# Nanobody substitutions at a mixed polar and nonpolar site

The site posed two chemical problems at once. Its loops, rich in alanine and glycine, offered little beyond backbone groups and methyls, while the surrounding acidic and aromatic side chains presented both charge and nonpolar surface. The target was an Immunity protein 35 domain-containing protein from Hymenobacter, and the binder was a nanobody.

Target sequence: MIYLLTVEEAIRLAREWVRHHSSSLTGELMLIEEETVTRPYSWFFYYNSKQFLATQDFDYALAGNAPILVDKRGHVHVTGTAHASEHYVAEFDAQYQRGDLLS

Starting nanobody: QVQLVESGGGLVQAGGSLRLSCAASERISSSYTMGWFRQAPGKEREFVAAISRGGRIIDYADSVKGRFTISRDNNKNTISLQMNSLKPEDTAVYYCAAIEVGPRGRSGDEVGHWGQGTQVTVSS

Co-folded model of the target and the binder:
Amino acid sequence: MIYLLTVEEAIRLAREWVRHHSSSLTGELMLIEEETVTRPYSWFFYYNSKQFLATQDFDYALAGNAPILVDKRGHVHVTGTAHASEHYVAEFDAQYQRGDLLS
Amino acid sequence: QVQLVESGGGLVQAGGSLRLSCAASERISSSYTMGWFRQAPGKEREFVAAISRGGRIIDYADSVKGRFTISRDNNKNTISLQMNSLKPEDTAVYYCAAIEVGPRGRSGDEVGHWGQGTQVTVSS
Repeated sequence: MIYLLTVEEAIRLAREWVRHHSSSLTGELMLIEEETVTRPYSWFFYYNSKQFLATQDFDYALAGNAPILVDKRGHVHVTGTAHASEHYVAEFDAQYQRGDLLS
Repeated sequence: QVQLVESGGGLVQAGGSLRLSCAASERISSSYTMGWFRQAPGKEREFVAAISRGGRIIDYADSVKGRFTISRDNNKNTISLQMNSLKPEDTAVYYCAAIEVGPRGRSGDEVGHWGQGTQVTVSS
């Protein structure tokens, strides 16, 4: 019916997103792959600076790093910073359930 | 007692500039990642920029990269947000925040302290 991404393809898209968003101001960014949340229609990826993940020094930790969502059709979305990530997971699940009903 | 005080908001035409300031106590400014969030009418509060305690990390939302600059003056216990090339979509109440950060970043209502906010209005 419709081609759906594998988790490996989703990880590749998420890695590219964080690589693109790395800068001299943040340093290199990396996924925290063991924290990935898998949903029926999407994956949520967490990330932080490589230096923070290596040292645990909070002076290297990001503050605006909302998890990114890759849906099973390959769209990448940044979630939000107003609520806990669980809020956004539920919100996007509801959105895709409605879209799935249309397909 | 209010521990974070924003100033510098106002009305400006598109393409213009404003500089926001946030005064904090020495304890707050030396202990936290400091940053700015904003909330436009009908929208949820969103991250704008942050600078870590030692300045090792500076982080911007995509929508403001290249236009906004956050800075920290530890001698005056202030952080500032220089906002250039302002657009009507930058219209919002801007909040200074002392941010508790964790391995997965900031999430939910667990930001340490918020200011009262300062209005920025960008007219076309």

All structures and outcomes here were computed predictions, with no affinity measured. Numbering is sequential along each chain and follows no antibody scheme.

At the start, the binder's CDR2 loop lay against target Leu25, Asp59 and Tyr60, CDR3 reached target Glu35, Tyr46 and Ala63, and the framework covered target Thr81 and Tyr88. Each step was made on the best sequence so far, called the working design.

## 1. R104Q+R106D

With R104Q+R106D, the complex was predicted to be far less stable. In CDR3, Arg104 had formed a salt bridge with target Glu35 and a hydrogen bond with target Tyr46, while Arg106 had bonded to the backbone of target Thr81. The variant could not be placed reliably. Removing positive charge and adding an acid near a glutamate was a plausible cause.

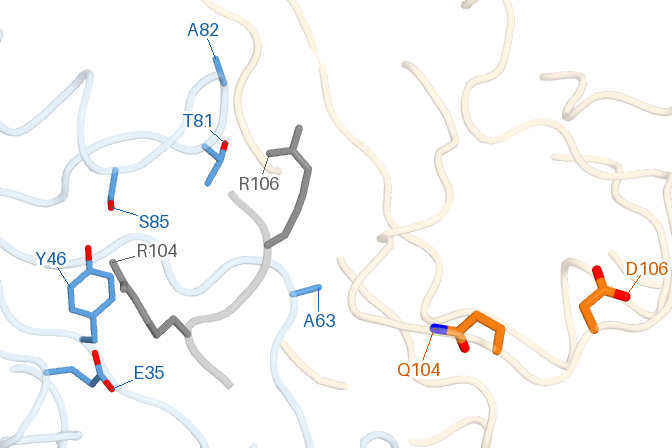
R104Q+R106D laid onto the earlier pose near target Glu35, Tyr46 and Thr81, with old side chains gray, new ones orange and target residues blue. Throughout, dashed lines are the polar contacts of just the one model drawn; the description keeps to bonds found in a majority of the models.

## 2. S52K+G102S

Against the working design, S52K+G102S lost heavily on predicted affinity. Ser52 in CDR2 had hydrogen-bonded to the side chain and backbone of target Asp59, whereas Gly102 in CDR3 had only grazed the surface. No dependable pose emerged. Lysine may have been too long for the serine's niche despite its complementary charge, though neither substitution was isolated.

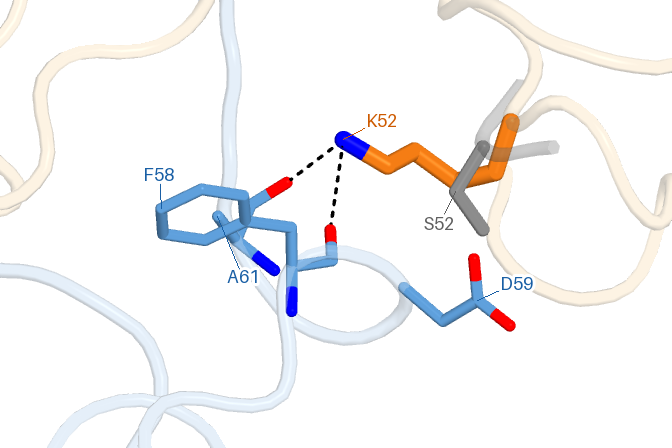
S52K beside target Phe58, Asp59 and Ala61.

## 3. G102N+D109N

G102N+D109N left predicted affinity about the same and was not kept. Binder Asn109 hydrogen-bonded to target Asn65 and the Ala63 backbone, where aspartate had made no lasting contact, and binder Asn102 skimmed target Phe52. Binder Arg106 gained a salt bridge to target Glu35, but bonds from binder Pro103 to target Asn48 and from Arg106 to target Thr81 disappeared. Gains and losses apparently cancelled.

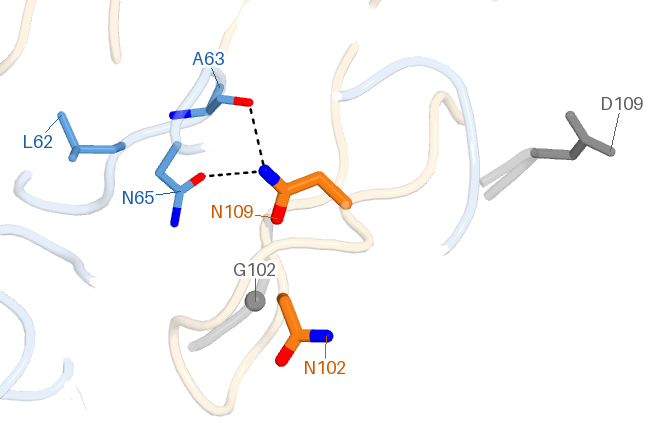
G102N+D109N near target Leu62, Ala63 and Asn65, with the old binder laid onto the new pose.

## 4. I58L+I99Y

Here I58L+I99Y sharply lowered predicted binding. Leu58 in CDR2 kept the backbone hydrogen bond and packing with target Leu25, and Tyr99 in CDR3 still rested on target Ala63. Binder Val101 lost its contact with target Phe58, but that hardly explained so large a drop.

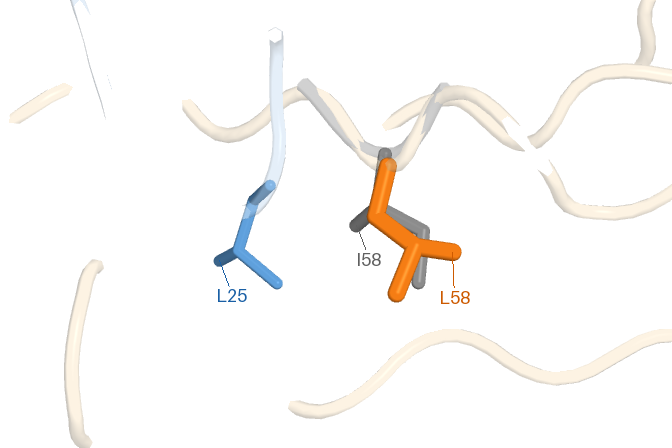
I58L beside target Leu25.

## 5. G55R+R56S

With G55R+R56S, the binder was expected to bind more tightly, and this became the working design. In CDR2, Arg56 had hydrogen-bonded to target Tyr60. Ser56 instead bonded to target Asp59 through both backbone and side chain, while still lying against both residues. Binder Ile57 also gained packing on target Leu62. Position 55 stayed peripheral, so a short hydroxyl beside the carboxylate seemed the likelier benefit, although the pair was tested together.

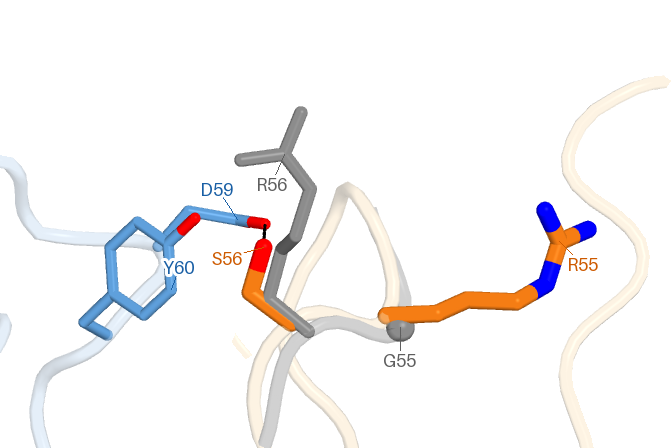
G55R+R56S beside target Asp59 and Tyr60.

## 6. T33S+G102Q

Once the binder acquired T33S+G102Q, the modelled complex was less stable. Ser33 in CDR1 and Gln102 in CDR3 made only glancing contacts, like their predecessors, yet the pose shifted. Binder Arg53 traded its backbone bond to target Asp59 for a salt bridge, and binder Ser52 lost its bond to that carboxylate. Accommodating glutamine may have displaced the binder.

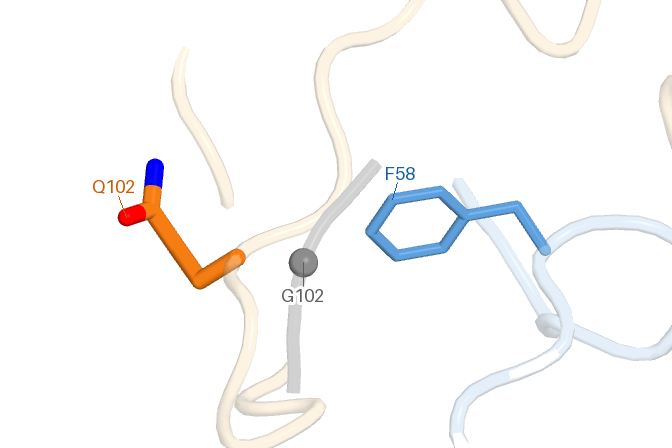
G102Q beside target Phe58.

## 7. R106K+D109Y

The R106K+D109Y variant lost to the working design on computed affinity. Binder Lys106 left target Thr81 for Glu35 and Tyr46. Binder Tyr109, replacing a scarcely engaged aspartate, bonded to Thr81 and covered target Ala63 and Gly64. Meanwhile, binder Val101, Pro103 and Arg104 each lost contact with a target partner, suggesting that the rearrangement cost CDR3 more than the ring supplied.

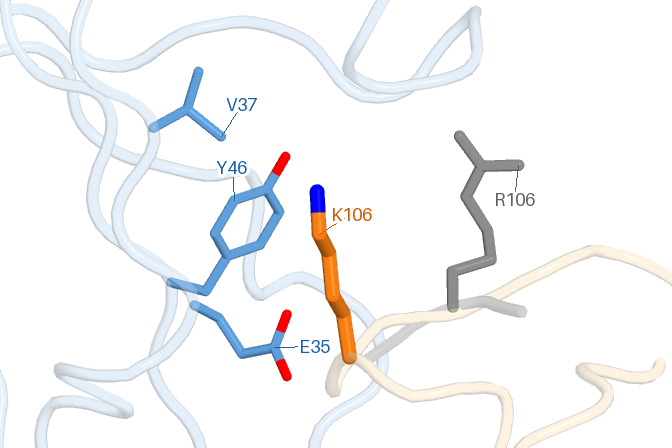
R106K near target Glu35, Val37 and Tyr46, with the old binder laid onto the new pose.

## 8. S56R+G102S

S56R+G102S compromised predicted affinity. The binder's restored Arg56 lay against target Asp59 and Tyr60 without the serine's hydrogen bonds. Binder Ser102 made little contact, and its neighbors Pro103 and Arg104 lost backbone bonds to target Asn48 and Asn65, respectively. Either loop could have been responsible.

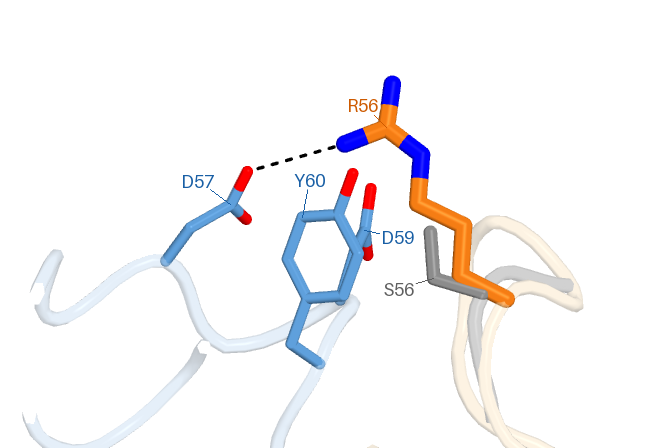
S56R near target Asp57, Asp59 and Tyr60.

## 9. I99N+G105L

Here I99N+G105L greatly lowered computed binding. In CDR3, Ile99 had covered target Ala63, and Gly105 had brushed target Asn48, Leu62 and Asn65. With no trustworthy pose, the cause remained uncertain: a polar amide may have suited the alanine methyl poorly, or leucine may have disturbed the loop.

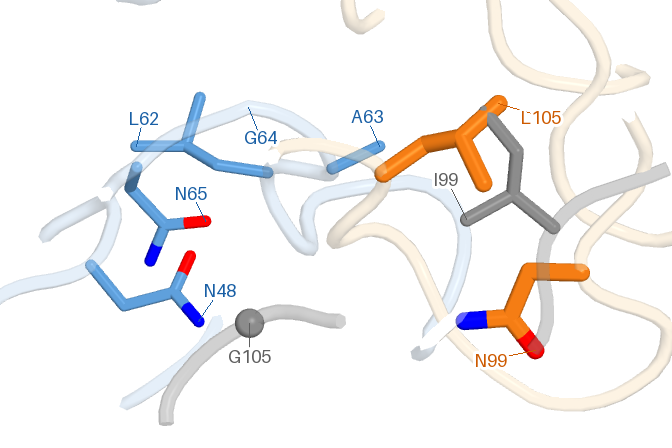
I99N+G105L laid onto the earlier pose near target Asn48, Ala63 and Asn65.

## 10. R55Q+D59E

With R55Q+D59E, tighter binding was expected, and the variant became the working design. In CDR2, the binder's own Asp59 had touched target Thr26 and Leu62 and bonded to the Gly64 backbone. Glu59, one methylene longer, packed against target Leu62 and Ala63 and bonded to the backbones of both Ala63 and Gly64.

Binder Gly102 and Arg106 gained backbone bonds to target Asn48 and Leu62, respectively, although some contacts elsewhere lapsed. Binder Gln55 remained as marginal as the arginine, so the glutamate's reach was the more plausible, though unisolated, explanation.

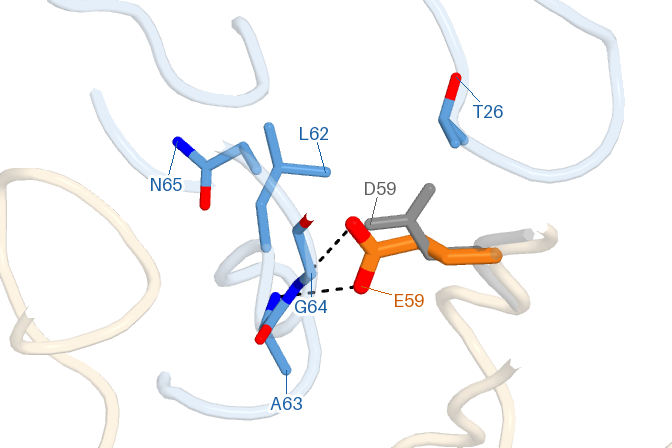
D59E near target Leu62, Ala63 and Gly64.

## 11. I57L+G105K

With I57L+G105K, the complex was predicted to be about as stable as before, and the working design stood. Binder Leu57 kept its packing on target Thr26 and Tyr60 and added Leu62. Binder Lys105 scarcely met the target, while its neighbors lost backbone bonds to target Leu62 and Asn65. Added packing may have offset those losses.

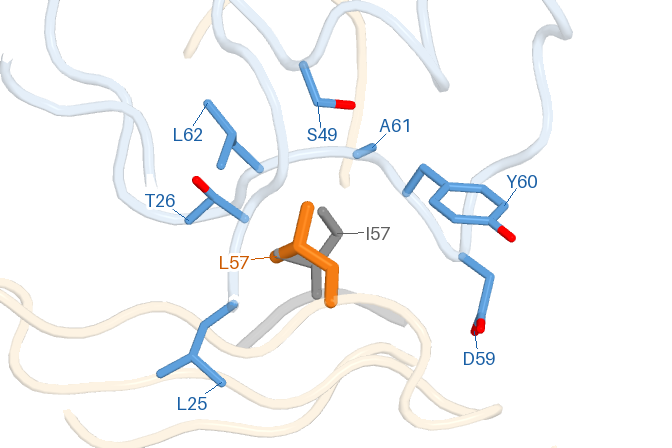
I57L near target Thr26, Tyr60 and Leu62.

## 12. G105D+D109E

Against the working design, G105D+D109E lost badly on predicted affinity. Both CDR3 positions had made only faint contact, and the variant had no reliable pose, so contacts offered no explanation. Extra negative charge may have been unwelcome near an acidic surface.

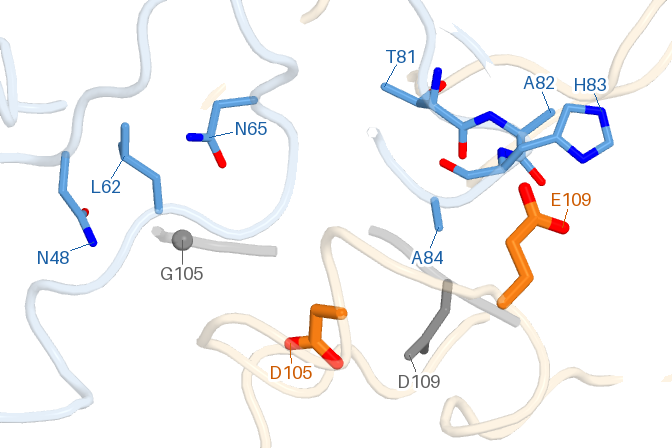
G105D+D109E laid onto the earlier pose near target Asn48, Asn65 and His83.

## 13. I58W+I99F

I58W+I99F severely compromised modelled affinity. Binder Trp58 lost the backbone bond and packing with target Leu25, merely grazing Thr26. Binder Phe99 stayed on target Ala63, but CDR3 lost backbone bonds to target Asn48 and Leu62. As in step 4, aromatic bulk may have fitted poorly.

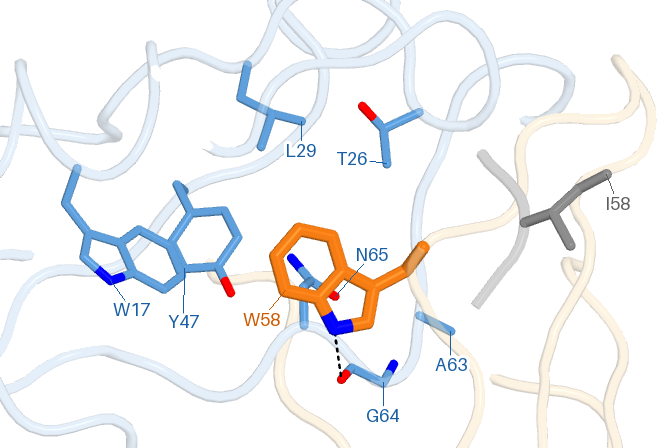
I58W near target Trp17, Thr26 and Tyr47, with the old binder laid onto the new pose.

## 14. I58T+G105Y

Here I58T+G105Y lowered predicted binding steeply. No credible pose was obtained. Threonine at binder position 58 offered less nonpolar surface for target Leu25, and tyrosine replaced a flexible glycine near target Asn48 and Asn65. Either could have mattered.

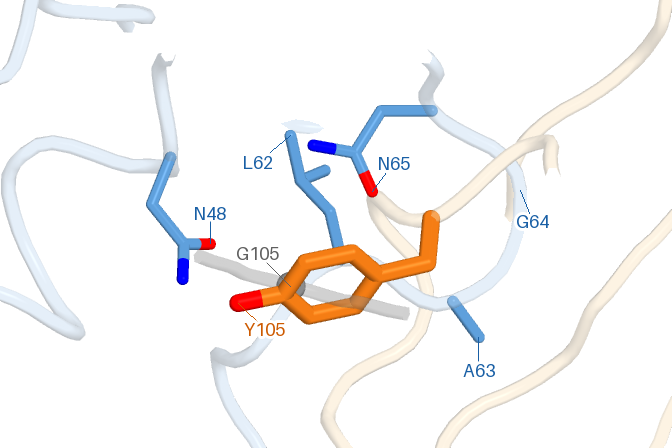
G105Y laid onto the earlier pose near target Asn48, Leu62 and Asn65.

## 15. I58L+G102Y

With I58L+G102Y, the binder was expected to bind less tightly. Its Leu58 again preserved the contacts with target Leu25, but its Tyr102 lost the glycine's backbone bond to target Asn48 and only brushed Phe52. Binder Ser56 and Arg104 also lost backbone bonds. The drop was smaller than in step 4, hinting that I99Y had contributed there, although the backgrounds differed.

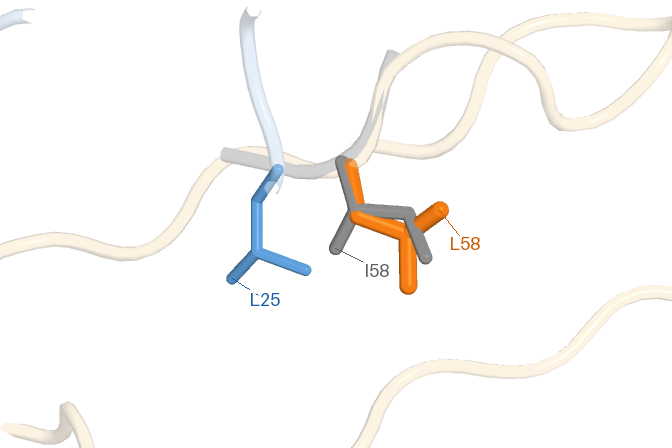
I58L beside target Leu25.

## 16. S52T+I58D

Once the binder acquired S52T+I58D, the computed complex was less stable. Binder Thr52 and Asp58 retained the contacts with target Asp59 and Leu25, respectively, yet CDR3 lost backbone bonds to target Asn48, Leu62 and Asn65. Placing a carboxylate against leucine may have carried a desolvation cost, but the distant losses had no obvious cause.

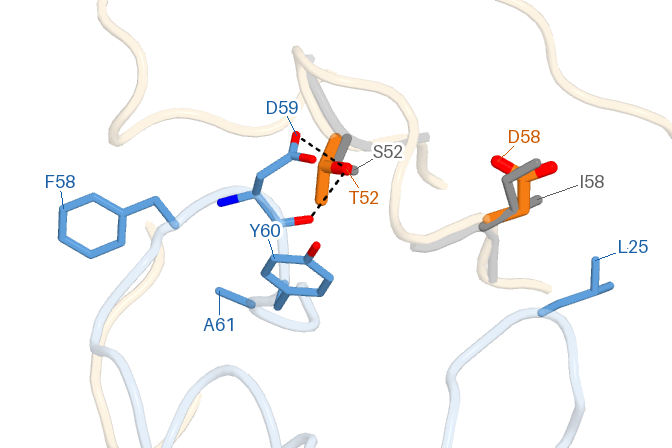
S52T+I58D near target Leu25, Asp59 and Tyr60.

## The resulting design and what the target favored

The best design came from step 10 and carried G55Q+R56S+D59E relative to the start. It was predicted to bind far better than the starting nanobody, with a confidently modelled interface.

Final sequence: QVQLVESGGGLVQAGGSLRLSCAASERISSSYTMGWFRQAPGKEREFVAAISRGQSIIEYADSVKGRFTISRDNNKNTISLQMNSLKPEDTAVYYCAAIEVGPRGRSGDEVGHWGQGTQVTVSS

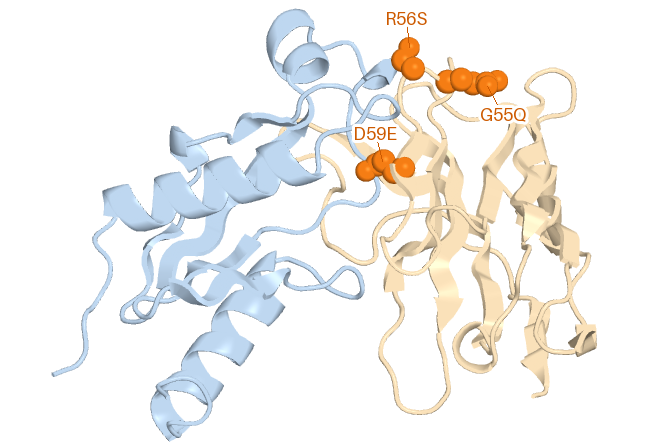
The final complex, with the target pale blue, the binder pale orange and side chains that differ from the start as orange spheres.

The predictions favored small hydroxyl side chains at binder positions 52 and 56, joining the CDR2 backbone around target Asp59, and glutamate at binder position 59 to reach the backbone of target Ala63 and Gly64. The favored binder kept aliphatic Ile58 on target Leu25 and Ile99 on target Ala63. Its Arg104 paired with target Glu35, its Arg106 bonded to the target's loop backbone, and its framework Glu44 and Phe47 held target Tyr88 and Thr81.

Glycine remained the safest choice at binder positions 102 and 105, although asparagine and lysine, respectively, were tolerated alongside other changes. Because substitutions always came in pairs, single-position preferences remained inferences. Within that limit, the predictions argued against added acidic residues in CDR3, lysine at 52, aromatic or polar replacements at 58 and 99, and most bulky additions that disturbed CDR3's backbone hydrogen bonds.